# Mutational analysis of an antibody Fv against a DUF6916 domain

An aspartate in a short loop between two strands marks the site addressed here on a DUF6916 domain-containing protein from Alphaproteobacteria. Both the heavy chain (HC) and the light chain (LC) of the starting antibody Fv meet this residue. All structures and binding effects are computed, not measured.

Target sequence: MTNTETAQLSVGTANAQLFAGGEDQDYQFVAGDLAMPVRLMECTERPDSAGPDSKRTPFLLIFRADVDEAHLMQQTIEFNGSIVGLKDGSLDGLMIHRMMRPAQLPEGAYYQVMFN

Starting Fv: VH: QVQLVQSGAEVKKPGASVKVSCKASGYTSTKSLINWMRQAPGQGLEWMGWIRIFSGYPTYADKFQGRVTFTLDTSISTAYMELSRLRSDDTAVYYCARSNIYSPDDFDVKWGQGTLVTVSS VL: DVVMTQSPLSLPVTLGQPASISCRSSQSVLFSDRFNFLHWYLQKPGQSPQLLIYLASNLAWGVPDRFSGSGSGTDFTLKISRVEAEDVGVYYCMQTLFKPNTFGQGTKLEIK

In silico complex, binder last:
Amino acid sequence: MTNTETAQLSVGTANAQLFAGGEDQDYQFVAGDLAMPVRLMECTERPDSAGPDSKRTPFLLIFRADVDEAHLMQQTIEFNGSIVGLKDGSLDGLMIHRMMRPAQLPEGAYYQVMFN
Amino acid sequence: QVQLVQSGAEVKKPGASVKVSCKASGYTSTKSLINWMRQAPGQGLEWMGWIRIFSGYPTYADKFQGRVTFTLDTSISTAYMELSRLRSDDTAVYYCARSNIYSPDDFDVKWGQGTLVTVSS
Amino acid sequence: DVVMTQSPLSLPVTLGQPASISCRSSQSVLFSDRFNFLHWYLQKPGQSPQLLIYLASNLAWGVPDRFSGSGSGTDFTLKISRVEAEDVGVYYCMQTLFKPNTFGQGTKLEIK
């Protein structure tokens, strides 16, 4: 918010607060002309991962999608993409990693996104 | 199969707006998106953006941001493109195209017949 | 913007002979080391474009198998094994990985 060209969300300045209450939000992963509906399952701050020059508390997001083996995103182990569904727009340029289903969570395709 | 029928040709003056409709007949999956392209006379194709049917969320090429609006009326299976502050170099055939692009086995793209918009100076 | 460069821009071909069209992107269009978001279209005279090849190498429904696509990353090729009169038109490559999506300049195929 310090200048008008940067009012847009940025991967470098995003923090966990952007996802507060996000379990009720309809998010999508987007890459090119692909989109996949996802639900936020976990947003965990990782203060122990902060380096001396960190500008924010690192955090981890875990998302769930319905299993759809035909979907091109679900045929990869990782991809560059965006999270769409935030109040102020999208977060672009993310590395989105497929992960194993966490214990205690329902069946689905699970993805993690790390913000250092 | 899905067919896309666009509204008829339009003649506009500079500074006006135009709204082109694109009606789908047949089934359209919520996994689809509607692209908008244009083609100036004798020129190549230019992508303007798309709108995702699932969310109704539009994405615009930066060149058109602030001048173009994509909307959907799902009750009549129709997408719209409105371009404002027309200039003579906006004279083109405008196309909609429906893409089903989620898997290699199910990939399909169908184009409308095109709508000529002429902006006379 | 990702620039898509086609070669040649004009392609006169004798009926029954092969044809080849090159498309080069200024950035890789390979998604996740698996899928090239590169598509080929044919626009016949007076018609809307029609999909020929999607994801670099997959033949679209109803397209004759004399068409084929190959390549990955930044360099792509469309081939027609034996040109027929119905193949006349302008061929476009298109990338859909990056915003804005972009087309090549087009290659006009004509029977000589």

Numbering is sequential along each chain. The aspartate, target Asp33, is hydrogen-bonded to LC Thr96 and surrounded by HC Leu33, Trp50 and Ile101. Nearby, CDR-H3 and CDR-L1 cover the target segment from Ala70 to Phe79. Each step mutates the template, meaning the best design up to that point.

## 1. HC Arg52Asn and LC Phe35Val

HC Arg52, in CDR-H2, hydrogen-bonds to the backbone of target Gly32 and Asp33 and rests on Ala35. LC Phe35, in CDR-L1, lies against target Leu72 and Gln75. Against the template, the variant loses on predicted affinity and is set aside.

HC Asn52 bonds to target Gln28 instead, and LC Val35 reaches only target Leu72. The pose shifts, breaking the salt bridge from HC Lys31 to target Asp68 and the backbone bond from HC Tyr102 to target Leu72. Shortening two large side chains may unseat the Fv, although their effects cannot be separated.

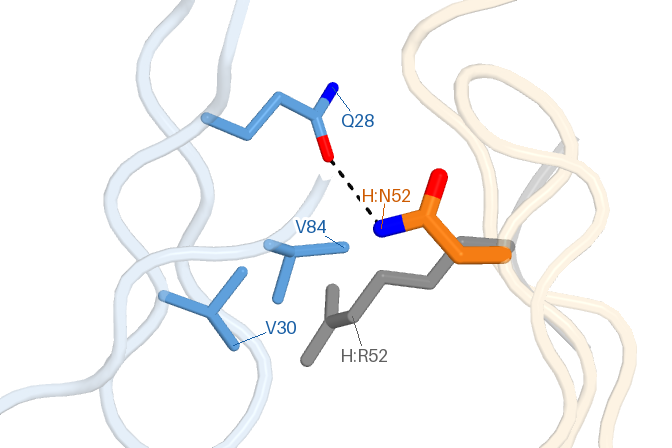
HC Arg52Asn with the old binder laid onto the new pose, showing the old side chain in gray, the new in orange, and target Gln28, Val30 and Val84 in blue. Only one of the repeated predictions is pictured each time, with dashes for its possible hydrogen bonds; the description keeps to bonds found in a majority of the models.

## 2. HC Ile101Val and Ser103Thr

In CDR-H3, HC Ile101 contacts target Asp33, and HC Ser103 contacts target Ala70. The predicted affinity conferred by the pair roughly equals that of the template, which is retained.

Both contacts persist, and HC Thr103 adds target His71, while the salt bridge to target Asp68 is lost. These conservative exchanges probably leave the loop's chemistry much as it was.

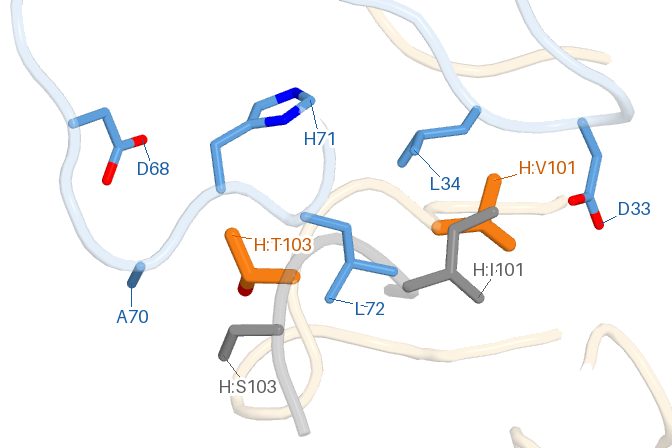
HC Ser103Thr and Ile101Val with target Asp33, Leu34, Asp68, Ala70, His71 and Leu72.

## 3. LC Ser32Ala and Arg34Gly

In CDR-L1, LC Ser32 sits against target Thr76 and Phe79 and bonds to the Glu78 backbone. LC Arg34 bonds to the backbone of target Gln75. Per the model, the pair probably lowers affinity sharply, and it is dropped.

The variant cannot be placed reliably on the target, so its contacts are unknown. Both hydrogen-bonding side chains are gone, and glycine may also loosen the loop, but neither mutation can be blamed alone.

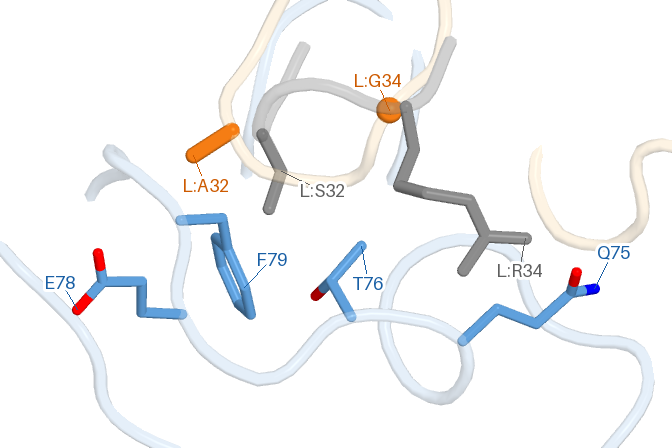
LC Ser32Ala and Arg34Gly, laid onto the earlier design's pose, with target Gln75, Thr76, Glu78 and Phe79.

## 4. HC Ser103Gly and LC Arg34Leu

HC Ser103 touches target Ala70, and LC Arg34 donates its hydrogen bond to the target Gln75 backbone. The affinity prediction for this pair is a decline from the template, which stands.

HC Gly103 only grazes target Ala70 and Leu72, and LC Leu34 leans on target Thr76. A leucine side chain cannot donate a hydrogen bond, which plausibly contributes to the loss.

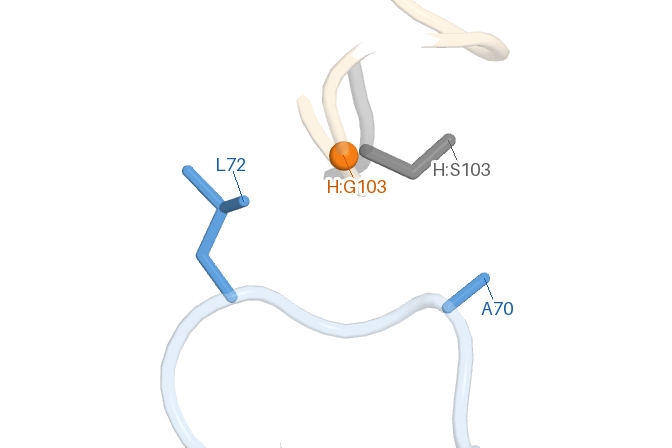
HC Ser103Gly with target Ala70 and Leu72.

## 5. LC Phe31Leu

LC Phe31, in CDR-L1, spans a hydrophobic patch formed by target Ala31, Leu34 and Phe79. With leucine in its place, affinity is expected to decrease, so phenylalanine stays.

LC Leu31 reaches only target Ala31. Neighbouring CDR-L1 contacts with target Thr76 and Gln75 lapse, as does the Asp68 salt bridge, and gains such as a bond from LC His39 to target Asp33 do not compensate. The broad aromatic ring appears necessary to cover the patch.

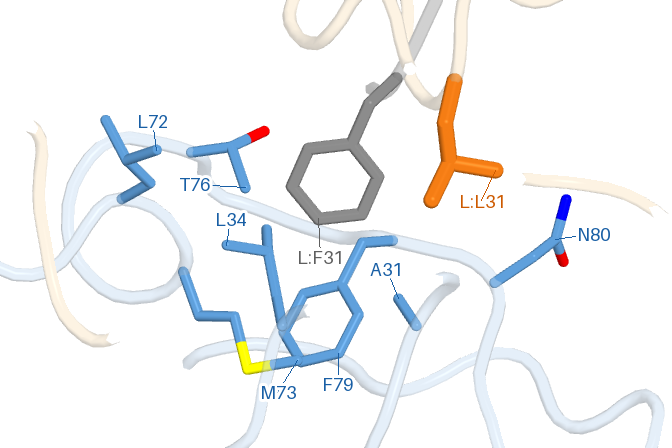
LC Phe31Leu with target Ala31, Leu34, Leu72, Met73, Thr76, Phe79 and Asn80.

## 6. HC Ile101Thr and Tyr102Ser

HC Ile101 presents a nonpolar surface to target Asp33. HC Tyr102 rests on target His71 and forms a backbone-to-backbone bond with Leu72. Against the template, this variant wins on predicted affinity, and both mutations are carried forward.

HC Thr101 keeps the packing and adds hydrogen bonds to the side chain and backbone of target Asp33. HC Ser102 preserves the tyrosine's contacts, and LC Leu55 now meets target Leu72. Giving the carboxylate a hydroxyl partner is the likely benefit, though it is not tested alone.

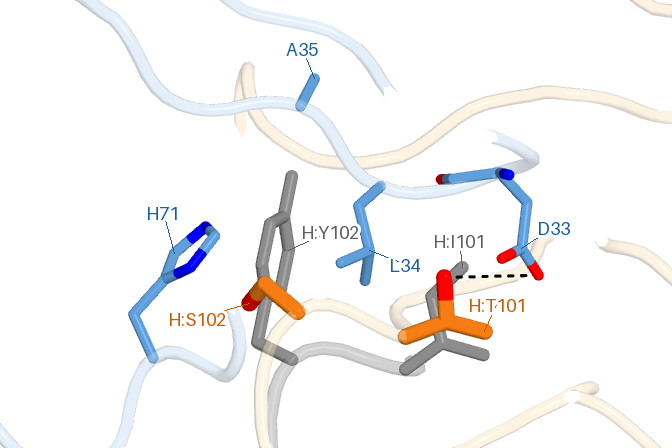
HC Tyr102Ser and Ile101Thr with target Asp33, Leu34, Ala35 and His71.

## 7. LC Ser32Gln and Phe37Tyr

LC Ser32 contacts target Thr76, Glu78 and Phe79, while LC Phe37, also in CDR-L1, lies on target Leu34 and Leu72. The modelled affinity conferred by the pair trails that of the template by a wide margin, and neither is kept.

LC Gln32 retains only target Phe79, and LC Tyr37 only target Leu34. LC Thr96 loses its backbone bond and packing with target Asp33. Both replacements are larger and may push the light chain out of register.

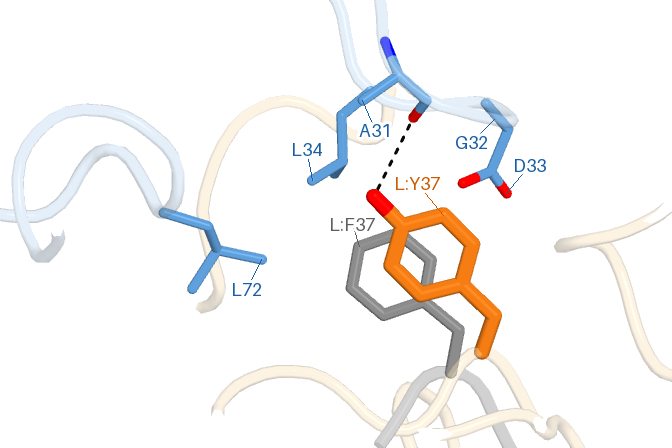
LC Phe37Tyr with target Ala31, Gly32, Asp33, Leu34 and Leu72.

## 8. LC Ser32Ala and Asn101Phe

LC Ser32 supplies the bond to the target Glu78 backbone, whereas LC Asn101, in CDR-L3, has no stable contact. Per the model, the pair probably boosts affinity, and the variant becomes the template.

LC Ala32 gives up that bond but still fits against target Thr76 and Phe79. LC Phe101 now covers target Gly32 and Asp33. Hydrogen bonds from HC Arg52 to target Gly32 and from LC Arg34 to target Gln75 are lost, which the new aromatic packing may outweigh. Tolerance of alanine here suggests that glycine was the greater liability in step 3.

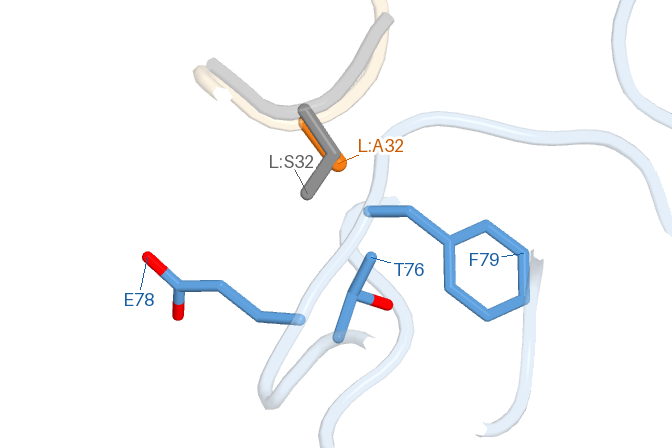
LC Ser32Ala with target Thr76, Glu78 and Phe79.

## 9. HC Phe107Lys

HC Phe107 lies in CDR-H3 and makes no lasting contact with the target. The affinity prediction for lysine is an improvement over the template, and the mutation is adopted.

HC Lys107 makes no lasting contact either, so the interface contacts do not explain the gain.

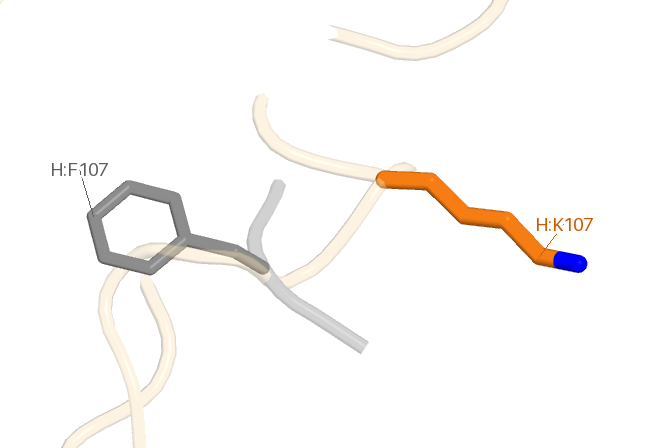
HC Phe107Lys with the old binder laid onto the new pose and no target residue near enough to draw.

## 10. HC Tyr57Trp with LC Phe31Ile, Arg34Tyr and Phe101Ile

HC Tyr57, in CDR-H2, has no stable contact. LC Phe31 covers the hydrophobic patch, LC Arg34 bonds to the target Gln75 backbone, and LC Phe101 lies over target Gly32 and Asp33. With all four mutated, affinity is expected to decrease steeply, and the template is unchanged.

LC Ile31 moves to target Asn80, LC Tyr34 trades its bond for contact with target Thr76, and LC Ile101 disengages. HC Trp57 merely brushes the target's N-terminus. Other CDR-L1 contacts also lapse, so the cause is probably spread across the light chain.

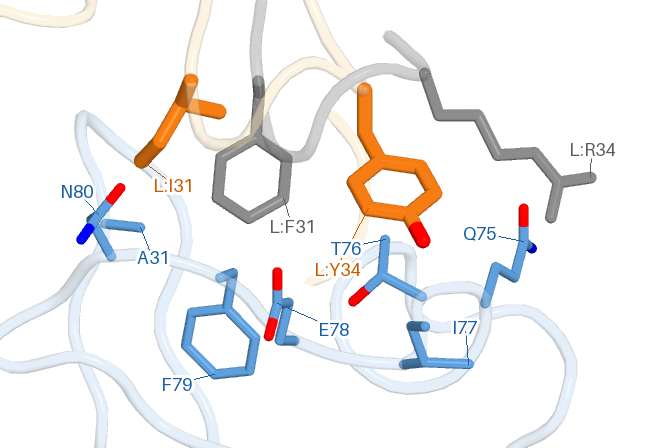
LC Phe31Ile and Arg34Tyr with target Ala31 and Gln75 through Asn80.

## 11. LC Ala32Asn

LC Ala32 nestles against target Thr76 and Phe79. Against the template, the asparagine variant loses heavily on predicted affinity and is discarded.

LC Asn32 keeps both contacts and even restores the bond to the target Glu78 backbone. However, LC Phe31 loses target Leu34, and LC Phe35 loses target Gln75 and Thr76. Together with step 7, this suggests that side chains larger than serine disturb neighbouring packing, at a cost that one hydrogen bond cannot repay.

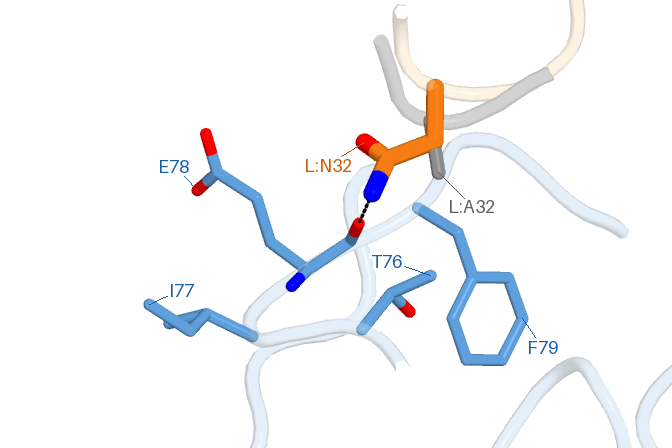
LC Ala32Asn with target Thr76, Ile77, Glu78 and Phe79.

## 12. HC Leu33Phe, Arg52Ile and Ser103Gly with LC Phe37Leu

In the current template, HC Leu33 of CDR-H1 only grazes target Asp33, HC Arg52 bonds to target Gln28, and HC Ser103 touches target Leu72. LC Phe37 lies on target Leu34 and Leu72. The predicted affinity conferred by the four mutations exceeds that of the template, and all are carried forward.

HC Phe33 extends across target Asp33, Leu34 and Ala35, while the other three new residues make only marginal contact. HC Tyr57 gains target Val84, the HC Thr101 backbone bonds to target His71, and LC Lys99 bonds to the target Gly32 backbone. One larger side chain and three smaller ones may let the Fv settle more closely, but no single mutation can be credited.

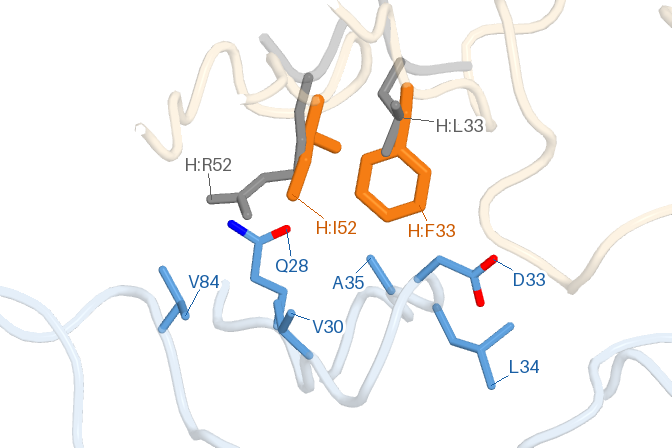
HC Arg52Ile and Leu33Phe with target Gln28, Val30, Asp33, Leu34, Ala35 and Val84.

## 13. HC Ser99Thr and LC Arg34Gln

HC Ser99, in CDR-H3, lacks a stable contact, and LC Arg34 bonds to the target Gln75 backbone. Per the model, the pair probably does not alter affinity appreciably, so the template stays.

HC Thr99 remains out of contact. LC Gln34 preserves the bond and also touches target Thr76, suggesting that a hydrogen-bond donor matters more here than a positive charge.

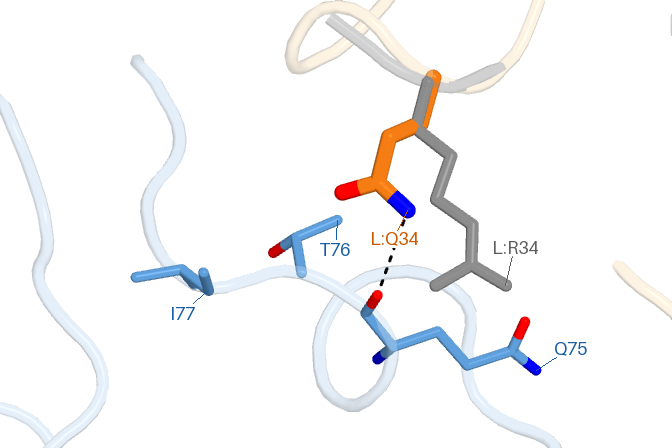
LC Arg34Gln with target Gln75, Thr76 and Ile77.

## 14. HC Ile53Val and Asn100Pro with LC Leu37Phe and Phe101Ser

HC Ile53 has no stable contact, and HC Asn100 skims target Asp33. LC Leu37 lightly touches target Gly32 and Asp33, which LC Phe101 covers. The affinity prediction shows no clear departure from the template, and the set is not adopted.

HC Val53 and Pro100 engage the target as little as their predecessors. LC Phe37 gains packing on target Gly32, Leu34 and Leu72, while LC Ser101 loses contact and the salt bridge to target Asp68 breaks. Adding one ring may offset removing the other.

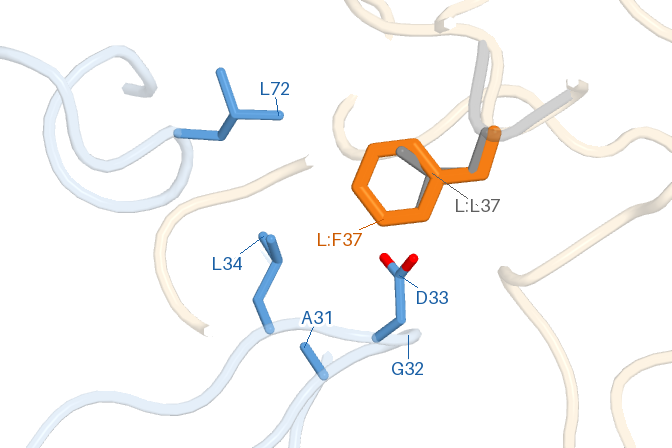
LC Leu37Phe with target Ala31, Gly32, Asp33, Leu34 and Leu72.

## 15. HC Gly56Ser and LC Arg34Gln

HC Gly56, in CDR-H2, has no regular target partner, whereas LC Arg34 holds the target Gln75 backbone. With both mutated, affinity is expected to stay about level, and the template is kept.

HC Ser56 finds no partner. LC Gln34 again keeps the bond and touches target Thr76, which probably explains the tolerance.

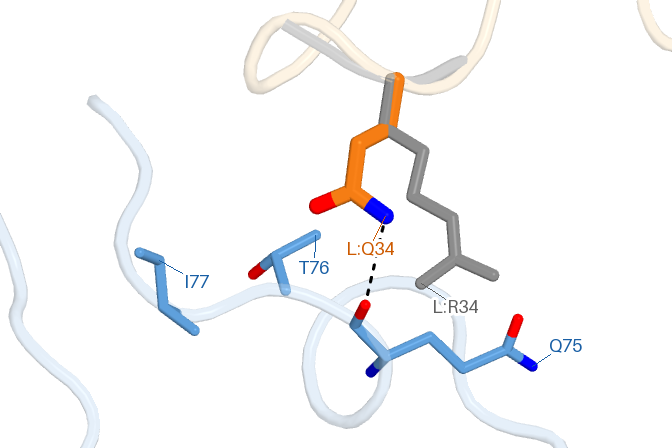
LC Arg34Gln beside target Gln75, Thr76 and Ile77.

## 16. HC Ser99Thr

HC Ser99, which makes no lasting target contact, is now mutated alone. Against the template, the variant essentially ties on predicted affinity, and serine is retained.

HC Thr99 also stays clear of the target, so its extra methyl group presumably has little to act on.

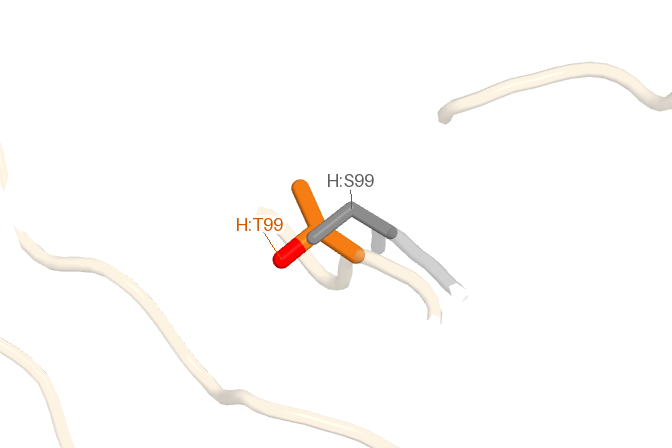
HC Ser99Thr with no target residue near enough to draw.

## 17. HC Ile53Val and LC Arg34Gln

HC Ile53, in CDR-H2, does not steadily engage the target, and LC Arg34 bonds to the target Gln75 backbone. The computed affinity conferred by the pair about equals that of the template, which remains in place.

HC Val53 adds no contact, and LC Gln34 repeats its interactions with target Gln75 and Thr76, consistent with two neutral exchanges.

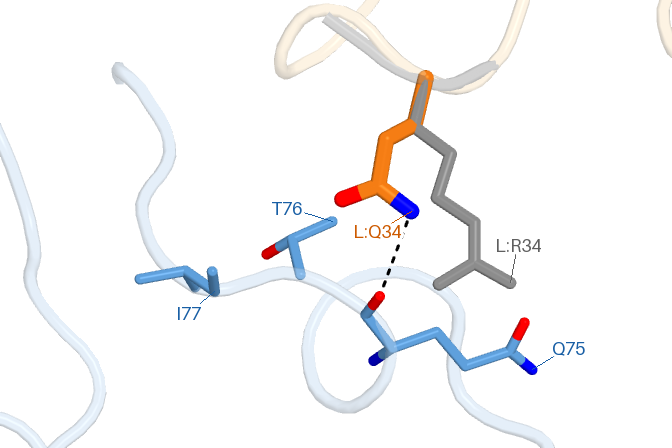
LC Arg34Gln near target Gln75, Thr76 and Ile77.

## Final design and the target's preferences

The best design is the template from step 12, predicted to bind far better than the starting Fv, with a confidently modelled interface. It carries HC Leu33Phe, Arg52Ile, Ile101Thr, Tyr102Ser, Ser103Gly and Phe107Lys, with LC Ser32Ala, Phe37Leu and Asn101Phe.

Final Fv: VH: QVQLVQSGAEVKKPGASVKVSCKASGYTSTKSFINWMRQAPGQGLEWMGWIIIFSGYPTYADKFQGRVTFTLDTSISTAYMELSRLRSDDTAVYYCARSNTSGPDDKDVKWGQGTLVTVSS VL: DVVMTQSPLSLPVTLGQPASISCRSSQSVLFADRFNLLHWYLQKPGQSPQLLIYLASNLAWGVPDRFSGSGSGTDFTLKISRVEAEDVGVYYCMQTLFKPFTFGQGTKLEIK

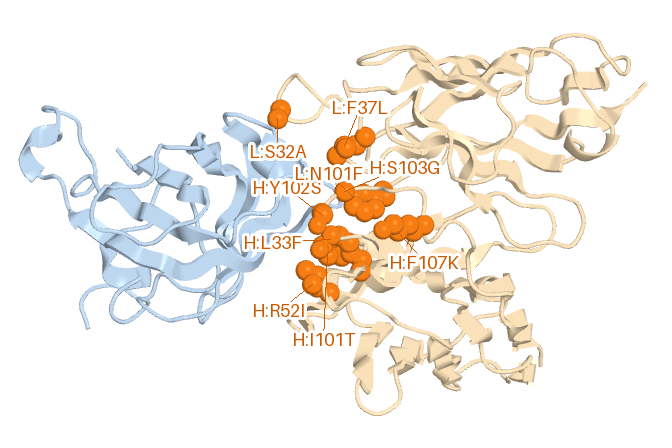
The final complex, with the target in pale blue, the binder in pale orange and side chains that differ from the start as orange spheres.

The predictions favor enclosing target Gly32 to Ala35 with aromatic rings and small polar residues. HC Phe33, HC Trp50 and LC Phe101 supply the rings. LC Thr96 hydrogen-bonds to target Asp33, while HC Thr101 now pairs with the target Ala35 backbone. Alongside, HC Ser102 bonds to target Asp68 and the Leu72 backbone, and HC Lys31 forms a salt bridge with target Asp68. Lysine is favored over phenylalanine at HC 107, for reasons the contacts do not reveal.

In CDR-L1, the predictions favor LC Phe31 across target Ala31, Leu34 and Phe79, and probably LC Phe35 on the helix at target Leu72 and Gln75. LC 32 is best kept as small as alanine or serine, and LC 34 suits a donor, arginine or glutamine, for the target Gln75 backbone. The choices to avoid are aliphatic replacements at LC 31, larger side chains at LC 32 and, on the evidence of combined mutations only, residues at LC 34 that give up this hydrogen bond.